# Editing a nanobody against a Vibrio Rap1a immunity protein

The surface this nanobody covers is a helical patch and an adjoining proline-rich loop near the C-terminal end of the target, a Rap1a immunity protein domain-containing protein from Vibrio. All structures here are computed, and each outcome reflects how a model rates the interface, with nothing measured.

Target sequence: MMKKWIVLGLATLCSYSALASNQTTGGQLAIWCQAGPLSKPHNARLEGGCNGYLMGFIESHGFSQAQGNAALFCIPDSVSQTERVQTYIDFIKKNPEFKETSRIHAVTTALMRAYPCPVQKQMR

Starting nanobody: QVQLQESGGGLVQAGGSLRLSCAVSGSIRSVRVMGWYRQAPGKQREFVASIFRSPLIFYRDSVKGRFTISRDNAKNTVYLQMNSLKPEDTAVYYCNAEMIWRNDEPRIGQYWGQGTQVTVSS

A model of the two together, with the target as the first chain:
Amino acid sequence: MMKKWIVLGLATLCSYSALASNQTTGGQLAIWCQAGPLSKPHNARLEGGCNGYLMGFIESHGFSQAQGNAALFCIPDSVSQTERVQTYIDFIKKNPEFKETSRIHAVTTALMRAYPCPVQKQMR
Amino acid sequence: QVQLQESGGGLVQAGGSLRLSCAVSGSIRSVRVMGWYRQAPGKQREFVASIFRSPLIFYRDSVKGRFTISRDNAKNTVYLQMNSLKPEDTAVYYCNAEMIWRNDEPRIGQYWGQGTQVTVSS
């Protein structure tokens, strides 16, 4: 009788807490991206989270291309990291339905719309 | 001129299934992304599912495991299989396509269907 109660209670509490708390949304990333030096107040941790995520996502995409996969977007070399961040902020502002999606979905869509590849690069 | 034509909506009891279809027609170079959105009365339009030409798929969390998106690239058609339907899935479902116009390489066009009503009774 005591074994059933202990097992049920412990398993339920631990499992739900660990899974439910860890997803970052497109809207949350946009908040981080707006925490730069011009924000009031400036929040370097959130700004770093935004820049780190975008830089990592773009570099991973480039790695995938080097392995032969088709590009999803083509960012010109002239586009700075600051411009990429502003592109994402503007995307979420114009497309509020992406505030509640995963950040990877929101970033993928934002970059594909802003930086389309030539048709030959997108298609084999 | 690009047109999206939706079909497969209707009335179904809770726990039931429906299959939505949407075909893209017109002068297009390629269809990059196809997807489904929904809007209930008095609510904002919300994302349901999308499928990219490179087979990357996204779902709204509340439909994961119940809804399946697929596409037929030869027919430029997207499908949404909706299983285990709930009253909260009641909405007008809209097809969305993102495509590149013929001979207009840097432009991305977004197109919407007229919507199909899905009603799930309890």

At the start, binder Phe47, Phe52 and Phe58 lie along the target from Thr101 to Met112. In the binder's third complementarity-determining region (CDR3), Glu98 pairs with target Arg113, while Ile100 and Ile108 reach the loop. Each step edits the reference, meaning the best nanobody so far, and is compared with it.

Step 1. The edits are p.Arg32Asn, p.Phe52Trp and p.Ile108Pro. Arg32 hydrogen-bonds to the backbone of target Met112, Phe52 rests on target Thr108 and Met112, and Ile108 meets target Pro116. Predicted affinity decreases sharply. The model finds no reliable placement for the variant, and the loss cannot be assigned to any single edit.

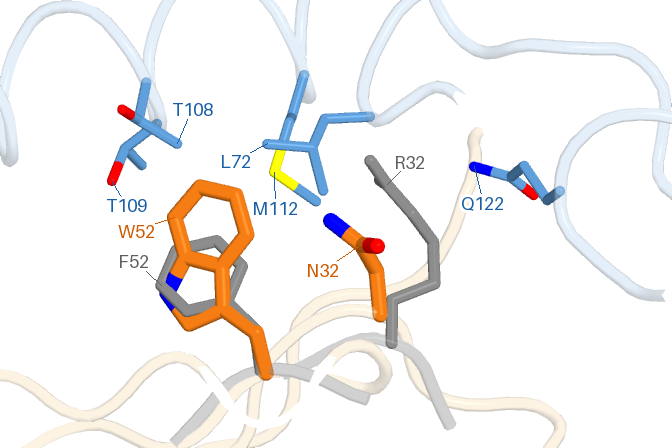
Edits p.Phe52Trp and p.Arg32Asn are overlaid on the reference pose near Thr108 and Met112, with old side chains gray, new ones orange and target residues blue. These views use one predicted model apiece and draw its polar contacts as dashes; a bond that most other predictions lack is treated as absent in the text.

Step 2. In CDR2, p.Ser50Tyr replaces a serine that just grazes target His105. Predicted affinity is much lower. No dependable binding arrangement emerges, perhaps because a ring needs more room than this site offers.

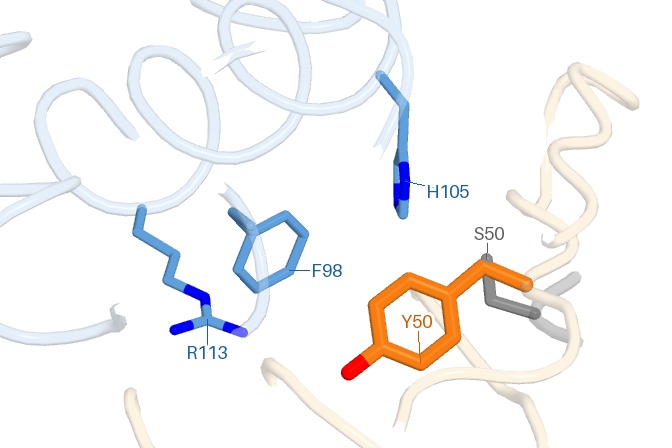
Edit p.Ser50Tyr is shown with target Phe98, His105 and Arg113.

Step 3. In CDR1, p.Arg32Met replaces the arginine that lies against target Met112 and bonds to its backbone. Predicted affinity is essentially unchanged, and the reference stays. Met32 meets target Gln122, binder Val33 and Met99 settle against target Met112, and Met99 also reaches target Pro116. These gains may offset losing both the hydrogen bond and binder Ile100's contact with target Val119.

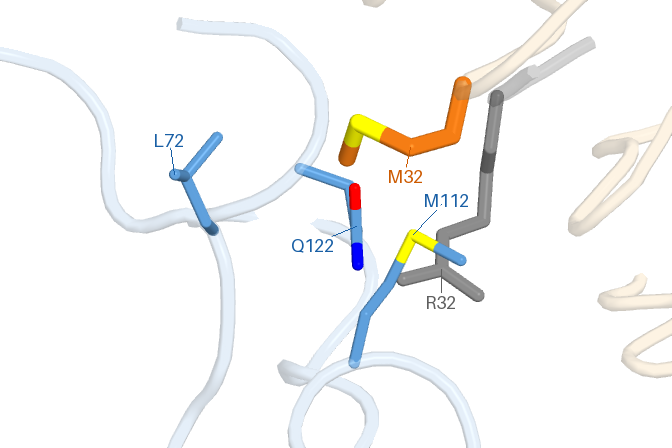
Edit p.Arg32Met appears with target Leu72, Met112 and Gln122.

Step 4. The edit p.Val33Phe enlarges a CDR1 residue that brushes target Met112. It is predicted to destabilize the complex severely. The binder's position becomes uncertain; a bulky ring may crowd the approach to the helix.

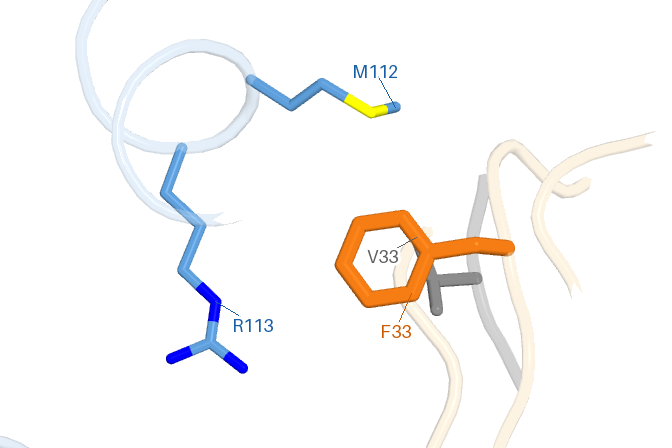
Edit p.Val33Phe is drawn beside target Met112 and Arg113.

Step 5. This step combines p.Ser30Arg, p.Arg32Tyr and p.Glu105Pro. Of the old residues, only Arg32 has a steady partner, target Met112. The variant is inferior by the score. It docks differently: Tyr32 skims target His105, Thr108 and Thr109, Pro105 lies against target Cys117, Pro118 and Val119, and Arg30 has no lasting contact. Losing the hold on Met112 may contribute, though the edits are not separated.

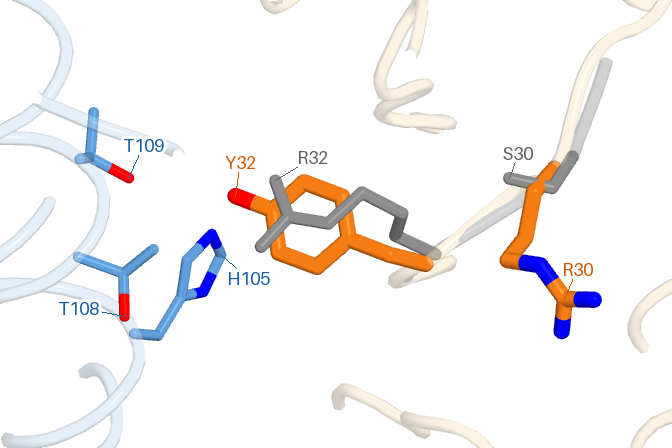
Edits p.Arg32Tyr and p.Ser30Arg appear with target His105, Thr108 and Thr109, the old binder overlaid on the new pose.

Step 6. With p.Ser50Met, a flexible side chain replaces the serine at the edge of target His105. Predicted affinity decreases greatly, and no convincing pose remains. Since methionine and tyrosine fare alike, size is the likely problem.

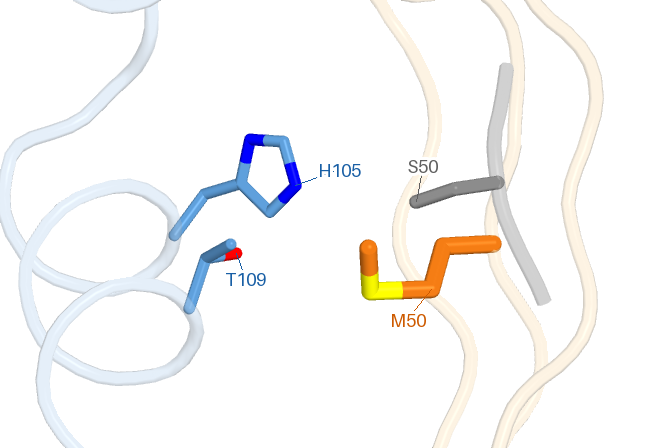
Edit p.Ser50Met is shown near target His105 and Thr109.

Step 7. The edits are p.Arg53Phe, p.Glu98Leu and p.Ile100Ser. Arg53 grazes target Met123, Glu98 forms a salt bridge with target Arg113, and Ile100 leans on target Val119. Predicted affinity is far lower. The model cannot settle on a pose. Removing the charge partner of Arg113 is one plausible cause, and shrinking a hydrophobic contact is another.

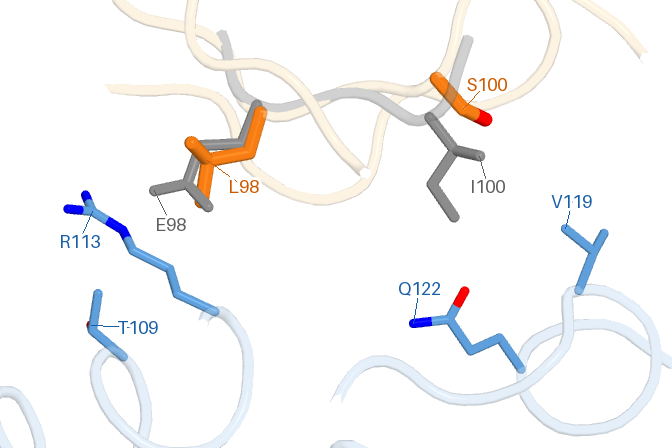
Edits p.Ile100Ser and p.Glu98Leu are overlaid on the reference pose near target Arg113 and Val119.

Step 8. In CDR2, p.Phe58Tyr adds a hydroxyl to the ring resting on target Ile104 and His105. The variant is far inferior by the score. Its contacts cannot be read reliably, but the hydroxyl may clash or become buried without a hydrogen-bond partner.

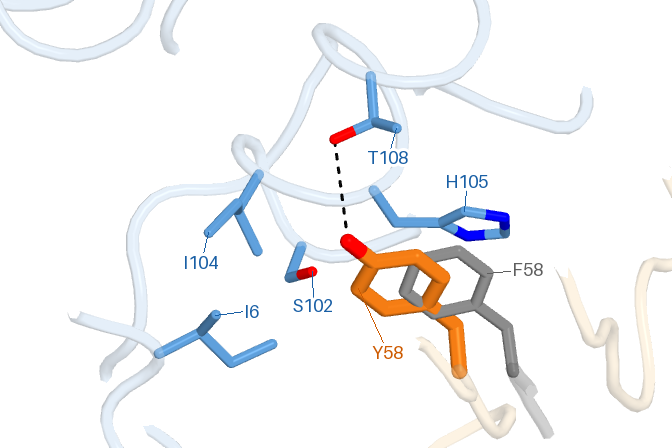
Edit p.Phe58Tyr appears with target Ile104, His105 and Thr108.

Step 9. The edit p.Phe58Asn swaps that same ring on target Ile104 and His105 for a small amide. Predicted affinity decreases steeply. No trustworthy pose results, possibly because asparagine cannot supply the ring's broad nonpolar surface.

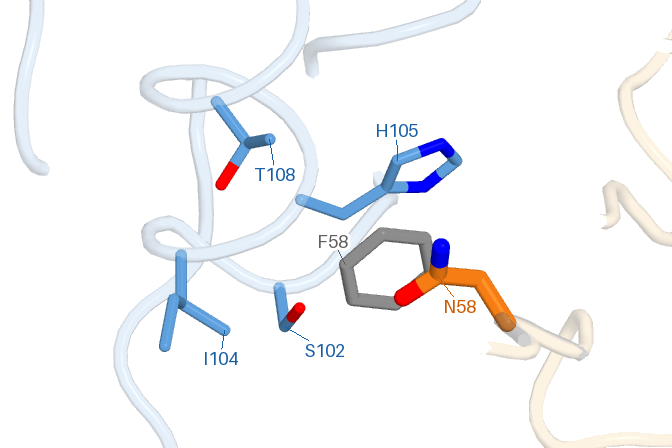
Edit p.Phe58Asn is overlaid on the reference pose beside target Ile104 and His105.

Step 10. With p.Phe58Ile, a branched hydrophobic residue takes the ring's place against target Ile104 and His105. This is predicted to destabilize the complex greatly. Placement is again uncertain. Hydrophobicity alone seems insufficient: together, the substitutions suggest a site fitted to a flat ring without a polar tip.

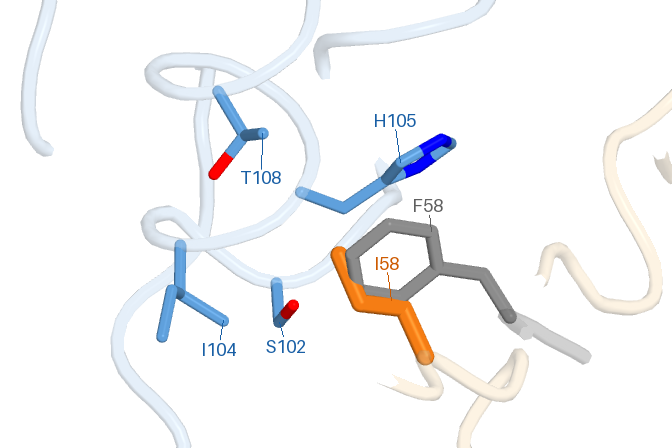
Edit p.Phe58Ile is drawn with target Ile104, His105 and Thr108.

Step 11. Here p.Phe58Tyr joins p.Glu98Trp and p.Ile108Leu. Phe58 contacts target Ile104 and His105, Glu98 pairs with target Arg113, and Ile108 meets target Pro116. Predicted affinity is much lower, with no credible docking. Tyr58 alone causes a large loss in step 8, so little can be learned about its companions.

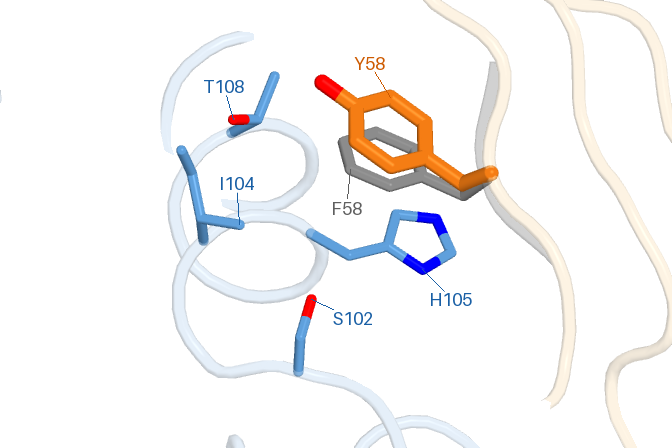
Edit p.Phe58Tyr is overlaid on the reference pose near target Ile104 and His105.

Step 12. The edit p.Arg32Leu replaces the arginine bonded to target Met112. Predicted affinity decreases. The binder adopts another pose, with Leu32 against target Leu72. Because methionine is tolerated here, a long, flexible side chain may matter more than charge.

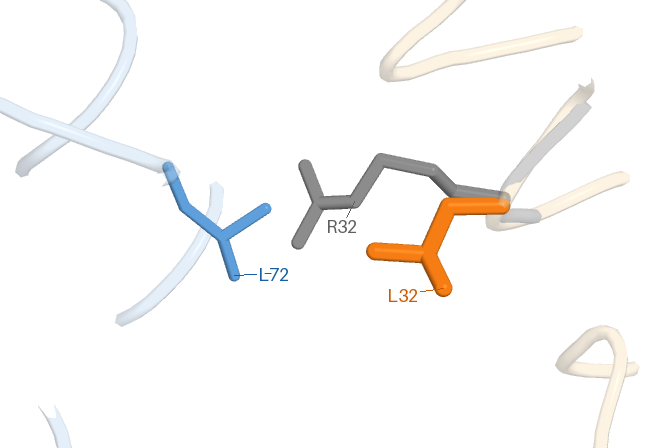
Edit p.Arg32Leu appears beside target Leu72, the old binder overlaid on the new pose.

Step 13. The edits are p.Phe52Tyr, p.Phe58Met and p.Gln110Arg. The phenylalanines cover target Ile104, His105, Thr108 and Met112, while Gln110 lightly touches target Arg113. By the score, the variant is far inferior. It has no well-defined pose. Disturbed ring packing or repulsion between arginines could each be responsible.

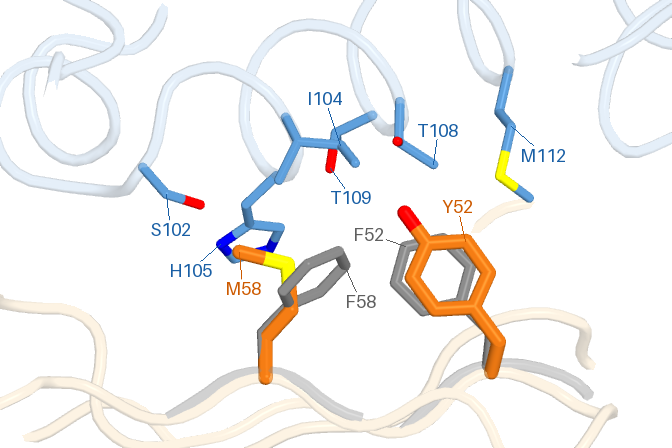
Edits p.Phe58Met and p.Phe52Tyr are overlaid on the reference pose near target His105, Thr108 and Met112.

Step 14. CDR3 receives p.Glu98Tyr, p.Ile100Thr and p.Glu105Tyr. Glu98 pairs with target Arg113, Ile100 contacts target Val119, and Glu105 has no regular partner. The combination is predicted to destabilize the complex strongly, and the pose is unresolved. As in steps 7 and 11, the acid at binder position 98 is gone, which suggests a role for it without isolating one.

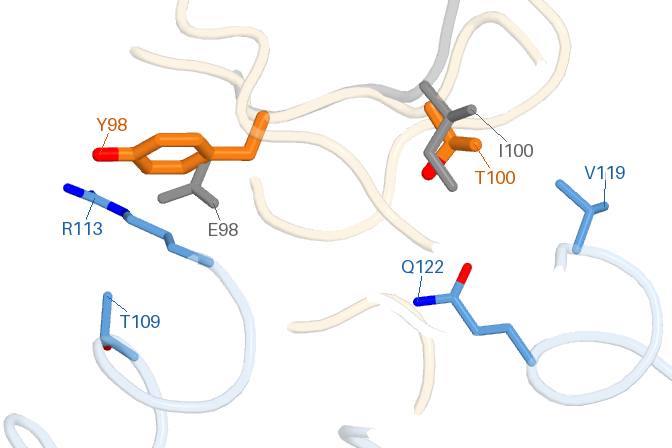
Edits p.Glu98Tyr and p.Ile100Thr are overlaid on the reference pose near target Arg113 and Val119.

Step 15. On its own, p.Glu105Pro replaces a CDR3 glutamate that makes no consistent target contact. Predicted affinity is higher, and this variant becomes the reference. Pro105 has no steady partner either, so direct contacts do not explain the gain. Proline restricts the backbone and may favor a useful loop shape, a benefit perhaps masked by the other edits in step 5.

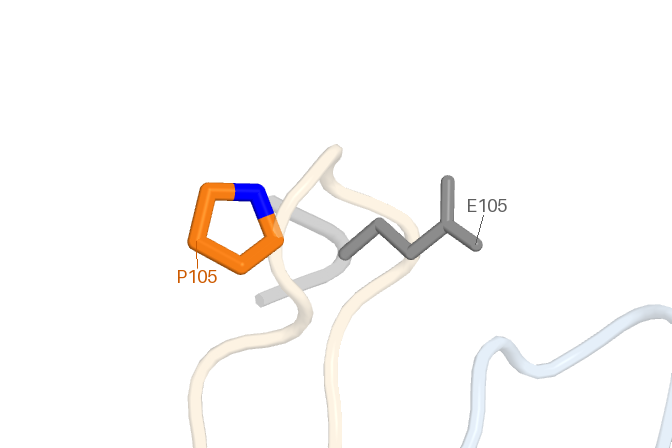
Edit p.Glu105Pro is shown with the old binder overlaid on the new pose and no target residue close enough to draw.

Step 16. The edits are p.Val33Ile, p.Ile100Leu and p.Pro106His. In the new reference, Val33 grazes target Met112, Ile100 brushes target Pro116 and Gln122, and Pro106 sits against target Pro116. Predicted affinity decreases sharply. Ile33 has no stable contact, Leu100 and His106 only skim Pro116, and binder Arg102 leaves target Val119. The grip on the target loop appears to loosen, though no edit can be singled out.

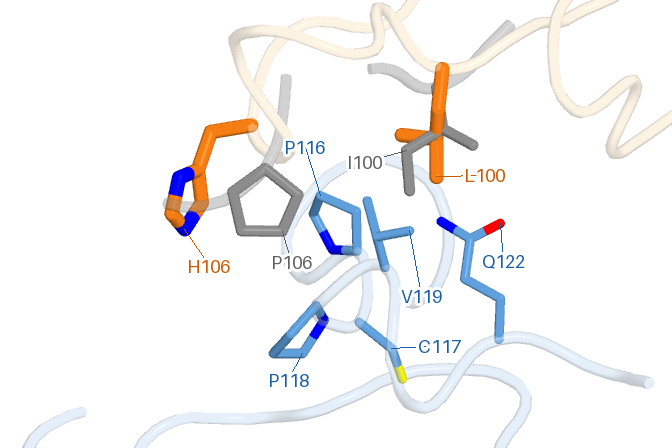
Edits p.Pro106His and p.Ile100Leu appear with target Pro116, Val119 and Gln122.

Step 17. The edit p.Pro106Asp puts an acid in place of the proline resting on target Pro116. Predicted affinity is far lower. Asp106 makes no persistent contact, binder Arg102 loses target Val119, and the salt bridge from binder Arg45 to target Glu97 disappears. Proline probably supplies both nonpolar packing and a loop shape that supports contacts elsewhere.

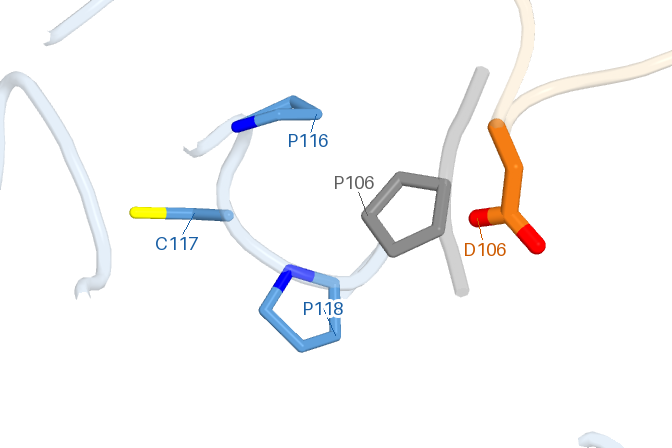
Edit p.Pro106Asp is shown with target Pro116, Cys117 and Pro118.

Step 18. This step combines p.Ser30Arg, p.Arg32Met and p.Glu98Asp. Ser30 has no steady partner, Arg32 bonds to target Met112, and Glu98 pairs with target Arg113. Predicted affinity increases, and the edits are kept. Arg30 grazes target Val119, Met32 lies against Met112, and Asp98 retains the salt bridge while nestling against Met112 and Arg113. Binder Arg29, Val33 and Asn103 gain contacts with target Gln122, Met112 and Pro118, respectively, while binder Arg102 loses Val119. A shorter acid may let the surfaces approach more closely, but the gain belongs to the combination.

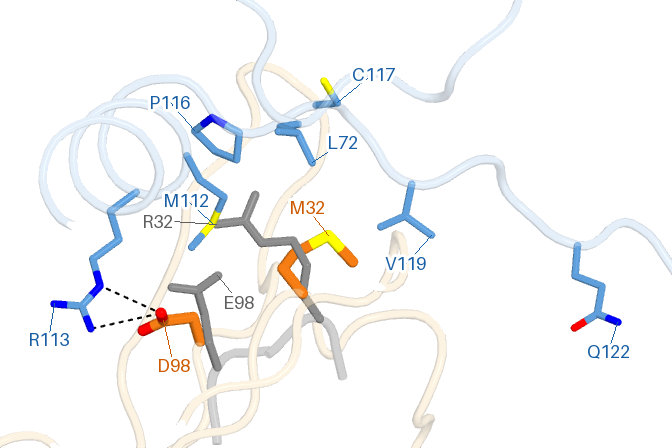
Edits p.Arg32Met and p.Glu98Asp are drawn with target Met112, Arg113 and Pro116.

The best design is the step 18 variant, carrying p.Ser30Arg, p.Arg32Met, p.Glu98Asp and p.Glu105Pro. Its predicted affinity is much higher than the starting nanobody's, and its interface is modelled with confidence.

Final nanobody: QVQLQESGGGLVQAGGSLRLSCAVSGSIRRVMVMGWYRQAPGKQREFVASIFRSPLIFYRDSVKGRFTISRDNAKNTVYLQMNSLKPEDTAVYYCNADMIWRNDPPRIGQYWGQGTQVTVSS

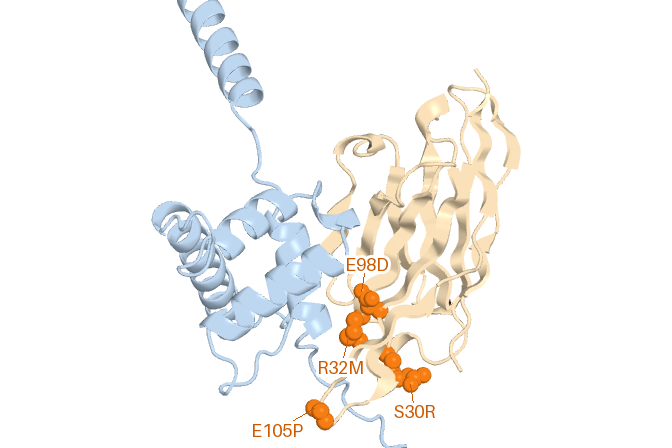
The whole final complex shows the target in pale blue, the binder in pale orange and side chains that differ from the start as orange spheres.

Along the target's helical patch, the predictions favor aromatic cover: binder Phe47, Phe52 and Phe58 span target Thr101, His105, Thr108 and Met112. The evidence is strongest for Phe58, where even tyrosine is poorly tolerated. Binder Tyr37 and Arg45 engage target Glu97, although they, like Phe47, are untested. Target Arg113 appears to want an acid at binder position 98, aspartate in the best design, and target Met112 suits a long, flexible methionine or arginine at binder position 32.

Against the target loop from Pro116 to Val119, the predictions favor a CDR3 with prolines at 105 and 106, accompanied by nonpolar Ile100 and Ile108 and a hydrogen bond from Asn103 to the target backbone. They disfavor bulky side chains at binder positions 33 and 50, leucine at 32, replacement of Phe58 or Pro106, and combinations that remove the negative charge at 98.